The target was an outer membrane protein beta-barrel domain-containing protein from Bacteroidota.

Target sequence: MAQDVSFGVKAGANFSNAKTEADSESATGDVKAGLVLGVFSRMMLTDAFAIQPEILYSQEGYKDGKNAKMNLSYVNIPVMAKVFLAEGFNLQAGPQLGILAGKKAKIGDERVDIDDMKSINFSLNFGAGYDFEQGLSIEARYCLGLTNVDDSELAEFLDMTTKTRSFQLTLGYRF

Starting binder, a 65-residue minibinder: HHHHHEESFEELIEELDDMDPEEQAEVFAEFAEEMVEMIKENGHPEAAELAREFFAPVTEIIADQ

A model of the two together, with the target as the first chain:
């Protein structure tokens, strides 16, 4: 049985925030939009099932009111299982490894690099999409970060953990 | 412009990380237009226009952050 492997590019937006917890209290930042750009390979293992590894540059983060935001730039490597239910319509799920590429805060007009130490963000992604025969695809995903992404001394002192959340909309093209 | 894959990947990511929302929207729009042109060159002009219609509001959302 021949495998059908194609390659593509995709682009779109994240709508992300983060949830910070300390003891029995929690806070969720305001939603921040950011860009997603990347490449993928769709490996059709059967007519109804594909594995799709991707490499994405993803701008994520959260806002705190009008004057403060946290930018978290990731190189994300999701590996998605895609199940095709009717023609191009599919449901998808898979793990994602995120490697922090940049962490910047903006307070008023000031921009501050907070930490250049690399962090790993492990996530689970769930979504749906439609793969068109001519090569377009549209995908919507919800990405749940499972690991603490704030390893600052202040967060450790206050016993706080922060996990990312993101809703992603992309359009891709397989060539 | 430079050869090879020019600066390292770290340098490219640092440039992206330093952009404000309007600059990020410009990078997104350039990437999106390259995708649209690729779709046209592969003989799918109607799909290319659908892609352009998808990317336009996304570009605006990114710029307004």
């Amino acid at each position: 049985m021949a495998q059908d492997v194609s390659f593509g590019v995709k682009a779109g937006a994240n709508f992300s925030n983060a949830k910070t917890e300390a003891d029995s209290e929690s806070a969720t930042g305001d939603v921040k939009a950011g860009l997603v750009l990347g490449v993928f390979s769709r490996m059709m293992l059967t007519d109804a099932f594909a594995i799709q590894p991707e490499i994405l540059y993803s701008q994520e983060g959260y806002k705190d009111g009008k004057n403060a935001k946290m930018n978290l730039s990731y190189v994300n490597i999701p590996v998605m299982a895609k199940v095709f239910l009717a023609e191009g319509f599919n449901l998808q799920a898979g793990p994602q490894l995120g490697i922090l590429a940049g962490k910047k805060a903006k307070i008023g007009d000031e921009r501050v690099d907070i930490d250049d130490m690399k962090s790993i963000n492990f996530s689970l992604n769930f979504g749906a999409g439609y793969d068109f025969e001519q090569g377009l695809s549209i995908e919507a995903r919800y990405c749940l970060g499972l690991t603490n992404v704030d390893d600052s001394e202040l967060a450790e002192f206050l016993d706080m953990t922060t996990k990312t959340r993101s809703f992603q909309l992309t359009l891709g093209y397989r060539f | 412009h430079h050869h090879h894959h020019e600066e390292s990947f770290e340098e490219l990511i640092e440039e992206l990380d330093d952009m404000d929302p309007e600059e990020q929207a410009e990078v997104f729009a350039e990437f999106a237009e390259e995708m649209v042109e690729m779709i046209k060159e592969n003989g799918h002009p109607e799909a290319a226009e659908l892609a352009r219609e998808f990317f336009a509001p996304v570009t605006e959302i990114i710029a307004d952050q």

All structures and outcomes described here are predictions from a structural model and have not been verified by measurement.

## Variant 1: F31Y

F31Y, applied to the starting binder, yielded a predicted binder equivalent to it. F31, in helix 2, lay against target A11 and L37. Tyrosine kept both contacts and added a hydrogen bond to the backbone of target G38. The new bond brought no net benefit, perhaps because it only offset the cost of burying a hydroxyl among nonpolar groups. The starting design remained the current lead.

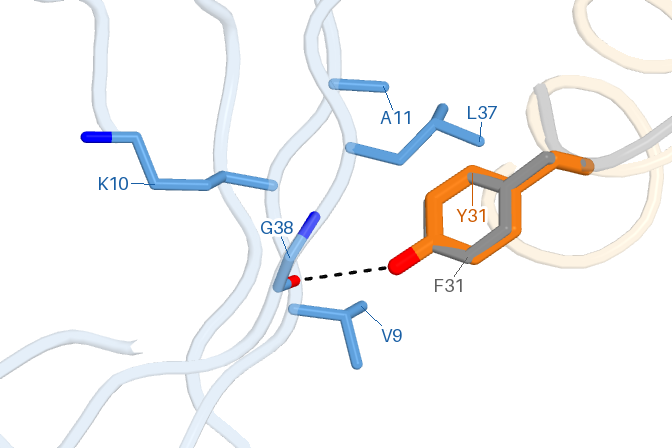
Close-up of F31Y near target V9, A11, L37 and G38, with the old side chain in gray, the new one in orange and target residues in blue. Each close-up shows one of several predicted models, with close polar atoms joined by dashes; the text goes by what most predictions agree on, which may be fewer bonds.

## Variant 2: D17E and F54L

Put simply, D17E with F54L made the binder stick less tightly in the prediction. In the current lead, D17 of helix 1 hydrogen-bonded to target Y57 and S73, touched K104 and made a backbone hydrogen bond to R111. F54 of helix 3 covered target L169, T170 and L171. The model could not place the variant reliably, so its contacts were unknown. A longer acid or the loss of a broad aromatic ring could each have contributed, and neither change was kept.

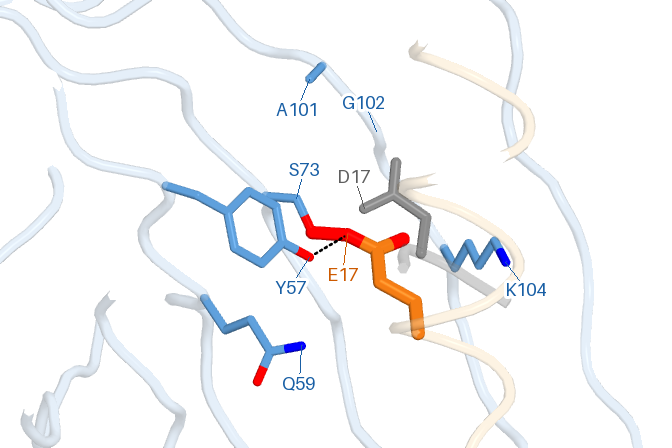
Close-up of D17E with target Y57, S73, A101 and K104.

## Variant 3: I13L

Against the target, the I13L form was predicted to perform on a par with the current lead. I13, in helix 1, touched target Y57 and A101. Leucine still met Y57 but reached V75 in place of A101. Trading one small hydrophobic partner for another appeared to matter little, and I13 was retained.

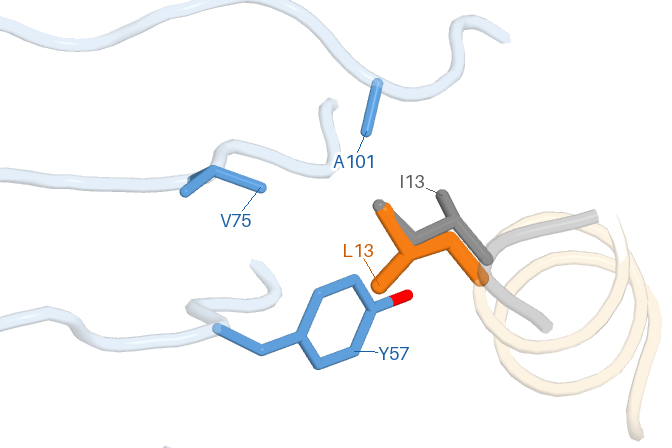
Close-up of I13L with target Y57, V75 and A101.

## Variant 4: D18I and I39R

D18I and I39R together yielded a binder expected to be looser than the current lead. D18, in helix 1, had formed a salt bridge with target K104 and a backbone hydrogen bond to R111, while I39, in helix 2, rested on target Y173. No dependable binding arrangement emerged for the variant. Isoleucine could not form the salt bridge, and arginine introduced a charge at a hydrophobic contact, but the two effects could not be separated. Both changes were dropped.

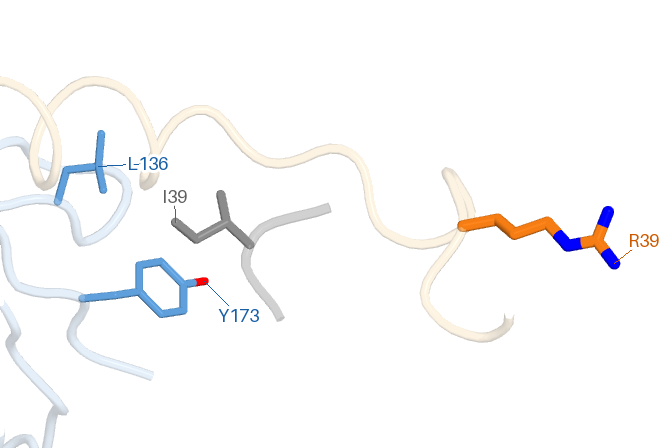
Close-up of I39R with target L136 and Y173, with the variant laid onto the earlier design's pose.

## Variant 5: I39L and I61Y

Combining I39L with I61Y made the modelled binder stick less tightly. Before the changes, I39 contacted target Y173, and I61, in helix 3, contacted target F15. Leucine altered the branching at one site, and tyrosine added bulk and a hydroxyl at the other. The variant's position on the target was uncertain, so contacts offered no explanation. The starting design stayed in place.

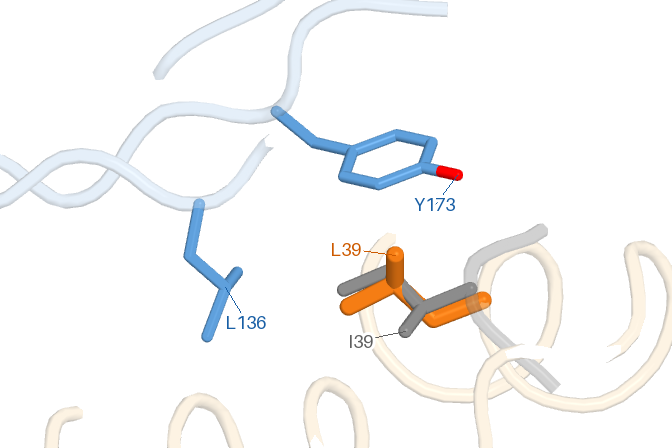
Close-up of I39L with target L136 and Y173, with the variant superimposed on the earlier design's pose.

## Variant 6: D17P

Against the target, the D17P form was predicted to perform far better than the current lead. Proline gave up the aspartate's hydrogen bonds to target Y57, S73 and R111 and its contact with K104, and instead nestled against Y57, S73 and A101. Elsewhere, binder F31 gained contact with target V9, binder Q65 gained a backbone hydrogen bond to target K69, and binder I13 lost contact with target A101.

The site therefore seemed to prefer a compact nonpolar ring to a charged group, which is costly to remove from water. Proline usually disrupts the middle of a helix, but near the end of helix 1 its rigidity may have been harmless or useful. This variant became the current lead.

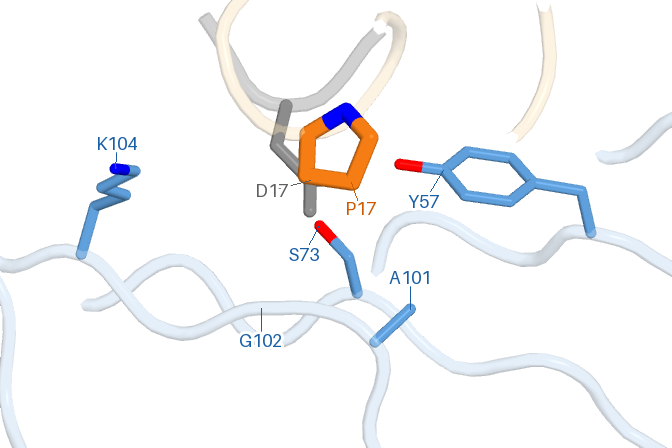
Close-up of D17P with target Y57, S73, A101 and K104.

## Variant 7: M35V

M35V, applied to the current lead, yielded a much looser predicted binder. M35, in helix 2, spanned target V9, K10, L171 and G172, whereas valine reached only V9. Binder P17, Q24 and F31 also lost their contacts with target A101, L35 and V9, respectively. Because glycine has no side chain, the surface at target G172 probably needed a long binder residue to fill it. Valine is short and also less suited to a helix. M35 was retained.

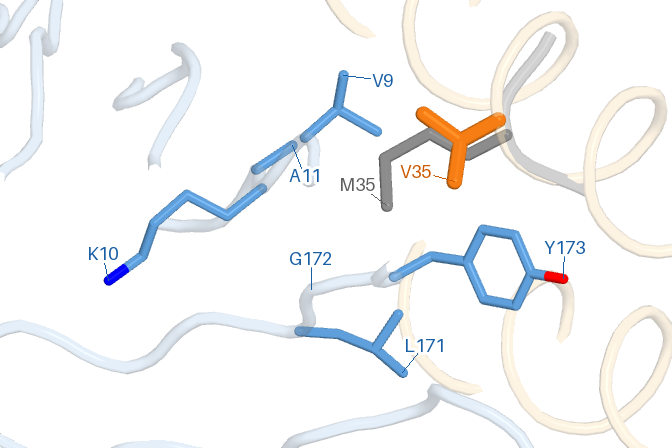
Close-up of M35V with target V9, K10, L171 and G172.

## Variant 8: H5M and E6F

Put simply, H5M with E6F made the binder stick more tightly in the model. Both positions lay early in helix 1, and neither touched the target consistently before or after the changes. The only contact gained was between binder Q24 and target Q59. The pair made this end of the helix more hydrophobic, but the contacts did not explain the improvement, and neither change could be credited alone. Both were carried forward.

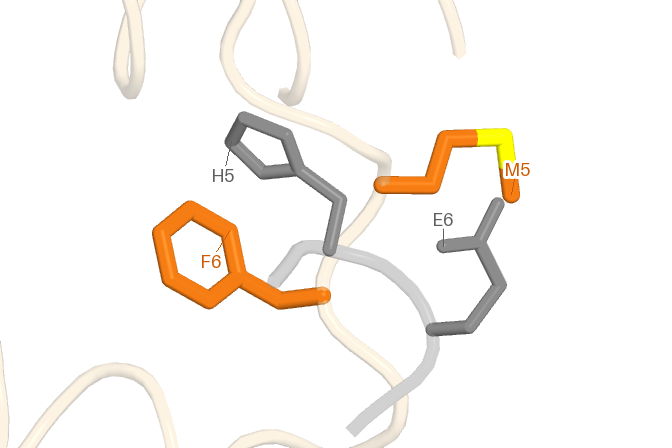
Close-up of H5M and E6F, with no target residue close enough to be drawn.

## Variant 9: F31Y

In this new background, the F31Y form was computed to perform on a par with the current lead. F31 now touched target V9 as well as A11 and L37. Tyrosine kept A11 and L37 and hydrogen-bonded to the backbone of target G38, but lost V9. The exchange appeared to be even, and phenylalanine stayed.

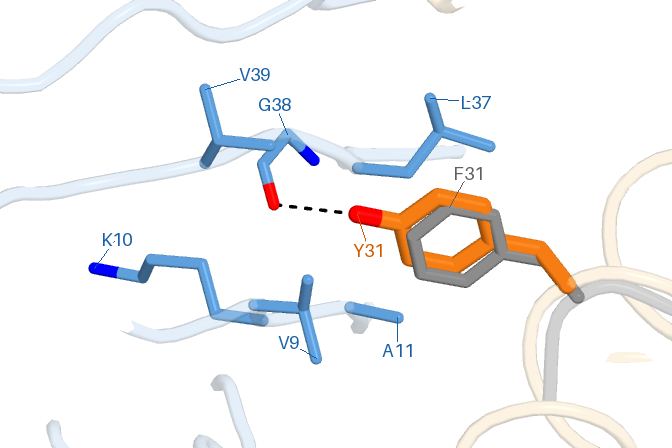
Close-up of F31Y with target V9, A11, L37 and G38.

## Variant 10: P17N

P17N yielded a looser predicted binder than the current lead. In place of proline's close fit against target Y57, S73 and A101, asparagine hydrogen-bonded to Y57, S73 and the backbone of A101. Binder F28 gained contact with target L37, and binder Q65 gained a hydrogen bond to target K32. However, binder F9 drew away from target L37 and G38, and binder Q24 from target L35.

Even an uncharged polar residue thus fell short of proline, which suggested that nonpolar fit or backbone shape counted for more here than hydrogen bonds. P17 was kept.

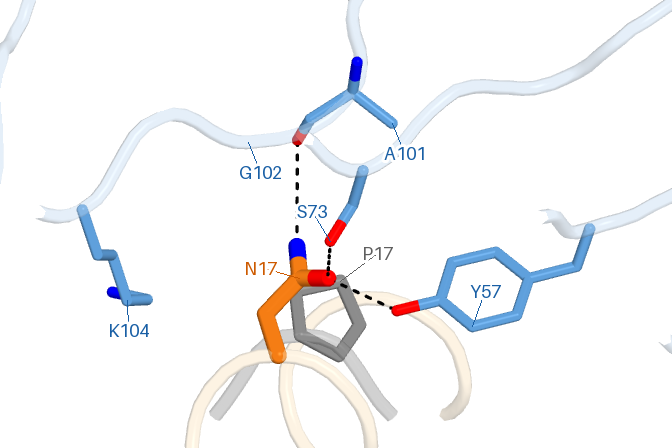
Close-up of P17N with target Y57, S73 and A101.

## Variant 11: S8L and I39M

Together, S8L and I39M were predicted to make the binder stick more tightly. Position 8, in helix 1, had no lasting target contact as either serine or leucine. At position 39, methionine kept isoleucine's contact with target Y173 and extended to L136. The start of helix 1 also engaged the target, with binder H2 meeting target F175 and binder F6 meeting target V39 and F175.

Methionine's longer, flexible chain plausibly suited the hydrophobic patch, and leucine, which favors helices more than serine does, may have steadied helix 1. Their contributions were not isolated. The variant became the current lead.

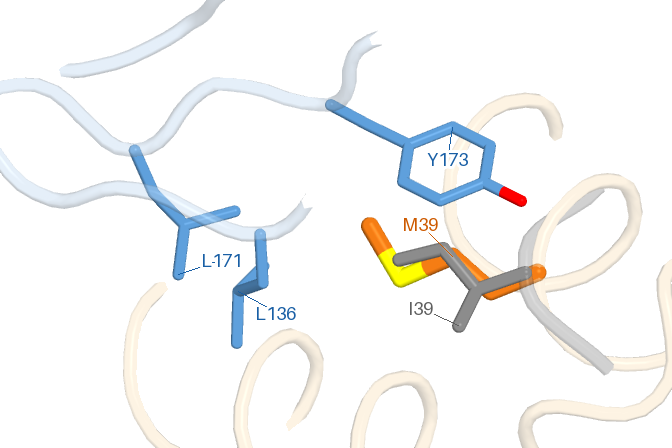
Close-up of I39M with target L136, L171 and Y173.

## Variant 12: F28I

Against the target, the F28I form was predicted to perform worse than the current lead. F28, in helix 2, stretched from target A11 and G12 to L35 and L37. Isoleucine kept A11 and G12 but reached neither leucine, which suggested that a broad ring was needed to bridge the two strands.

The rest of the interface shifted too. Binder M35, M39 and V58 lost contact with target K10, L136 and A13, respectively, and binder D18 came near the like-charged target D113. New contacts from binder F54 and I62 to target G12 and G34 apparently did not compensate. F28 was retained.

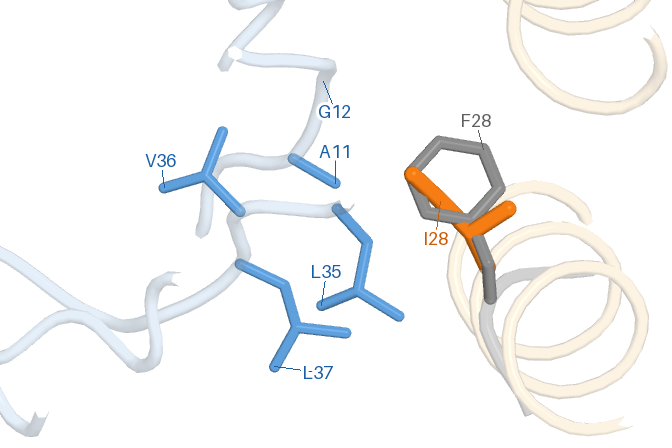
Close-up of F28I with target A11, G12, L35 and L37.

## Variant 13: I13V and F31Y

I13V with F31Y yielded a binder computed to be equivalent to the current lead. The smaller valine preserved isoleucine's contact with target Y57. Y31 kept target A11 and L37, lost V9, and both touched G38 and hydrogen-bonded to its backbone. Since F31Y alone had been neutral in earlier backgrounds, valine was probably tolerated at position 13, much as leucine had been. Neither change was adopted.

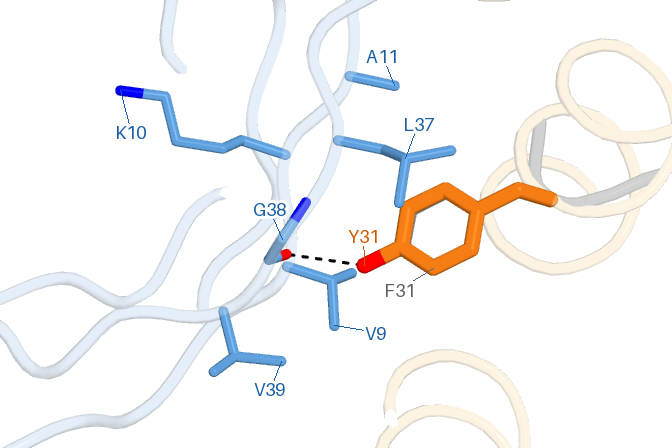
Close-up of F31Y with target V9, A11, L37 and G38.

## Variant 14: P17E

Put simply, P17E made the modelled binder stick far less tightly. Glutamate replaced proline's packing against target Y57, S73 and A101 with hydrogen bonds to Y57 and S73 and a backbone hydrogen bond to K104. Binder I61 gained contact with target F15, and binder Q65 a hydrogen bond to target Q59. At the start of helix 1, however, binder H2 and F6 lost target F175, and binder F9 lost target V39.

Both acids had now compared very poorly with proline, and asparagine less so, consistent with a site that disfavored polarity and especially negative charge. The current lead was unchanged.

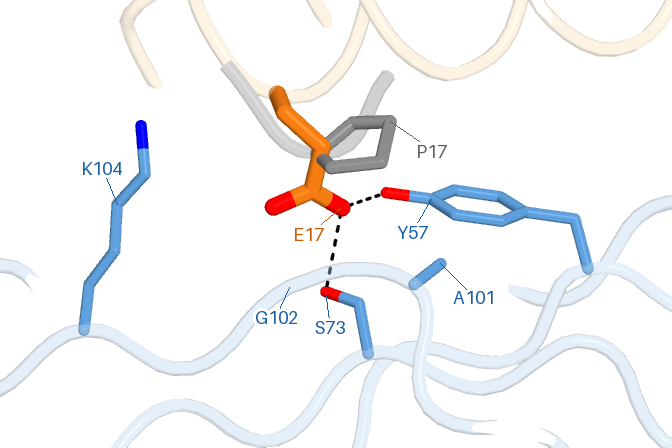
Close-up of P17E with target Y57, S73, A101 and K104.

## Variant 15: F9G and A47L

Against the target, the form carrying F9G and A47L was predicted to perform far worse than the current lead. F9, in helix 1, had covered target L37, G38, V39, I55 and L56, and glycine held none of these contacts. In helix 3, A47 had only grazed target Q134 and L136, whereas leucine sat firmly against both. Binder L12 gained contact with target L37 and Y57, but binder F6 lost target V39 and F175, and binder Q24 lost its hydrogen bond to target Q59.

Replacing an aromatic anchor with helix-weakening glycine was the likelier cause, although neither change was tested alone. Both were discarded.

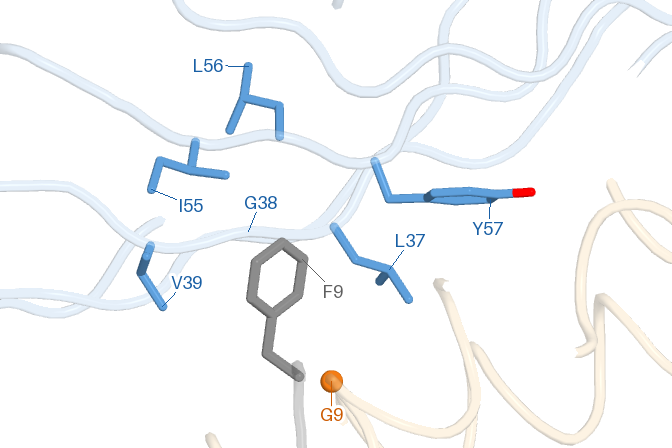
Close-up of F9G with target L37, G38, V39, I55 and L56.

## Variant 16: F31Y and E33D

F31Y and E33D together yielded a predicted binder equivalent to the current lead. Y31 again kept target A11 and L37 and traded V9 for contact with G38 and a hydrogen bond to its backbone. Position 33, in helix 2, formed no persistent target contact with either acid, so shortening it probably mattered little. Neither change was carried forward.

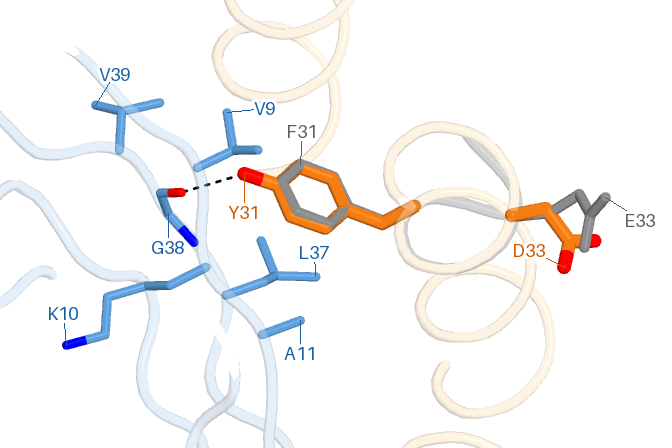
Close-up of F31Y with target V9, A11, L37 and G38.

## Final design

The best design was variant 11, which carried H5M, E6F, S8L, D17P and I39M. It was predicted to bind far better than the starting design, with a confidently modelled interface. In this model, binder M5 and F6 both also touched target V9.

Final sequence: HHHHMFELFEELIEELPDMDPEEQAEVFAEFAEEMVEMMKENGHPEAAELAREFFAPVTEIIADQ

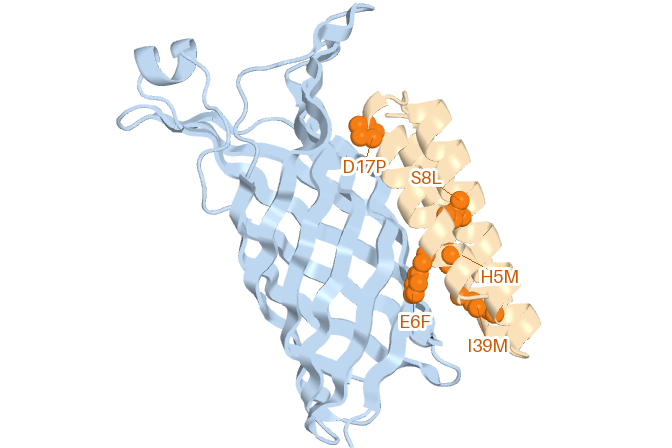
The whole final complex, with the target in pale blue, the binder in pale orange and the side chains that differ from the start as orange spheres.

## What the predictions favored

The predictions favored large hydrophobic side chains laid across the target's strands, often over glycines. The clearest cases were a long methionine at binder position 35, reaching target G172 and L171, and an aromatic ring at 28, linking target G12 to L35 and L37. Binder F9, over target G38, appeared to be a similar anchor, though it was changed only in a pair. Position 17 favored proline against target Y57, S73 and A101.

Hydrophobic residues at binder positions 5, 6 and 8, and methionine at 39 near target L136 and Y173, were favored as parts of paired changes. Position 31 accepted phenylalanine or tyrosine, and position 13 accepted isoleucine, leucine or valine. The final model also relied on helix 3 contacts from binder F54, F55, V58 and I62, and kept the salt bridge from binder D18 to target K104, but none of these was tested individually.

The predictions argued against shrinking the hydrophobic anchors and against polar, especially acidic, residues at position 17. Added hydrogen bonds at positions 17 and 31 never improved predicted binding.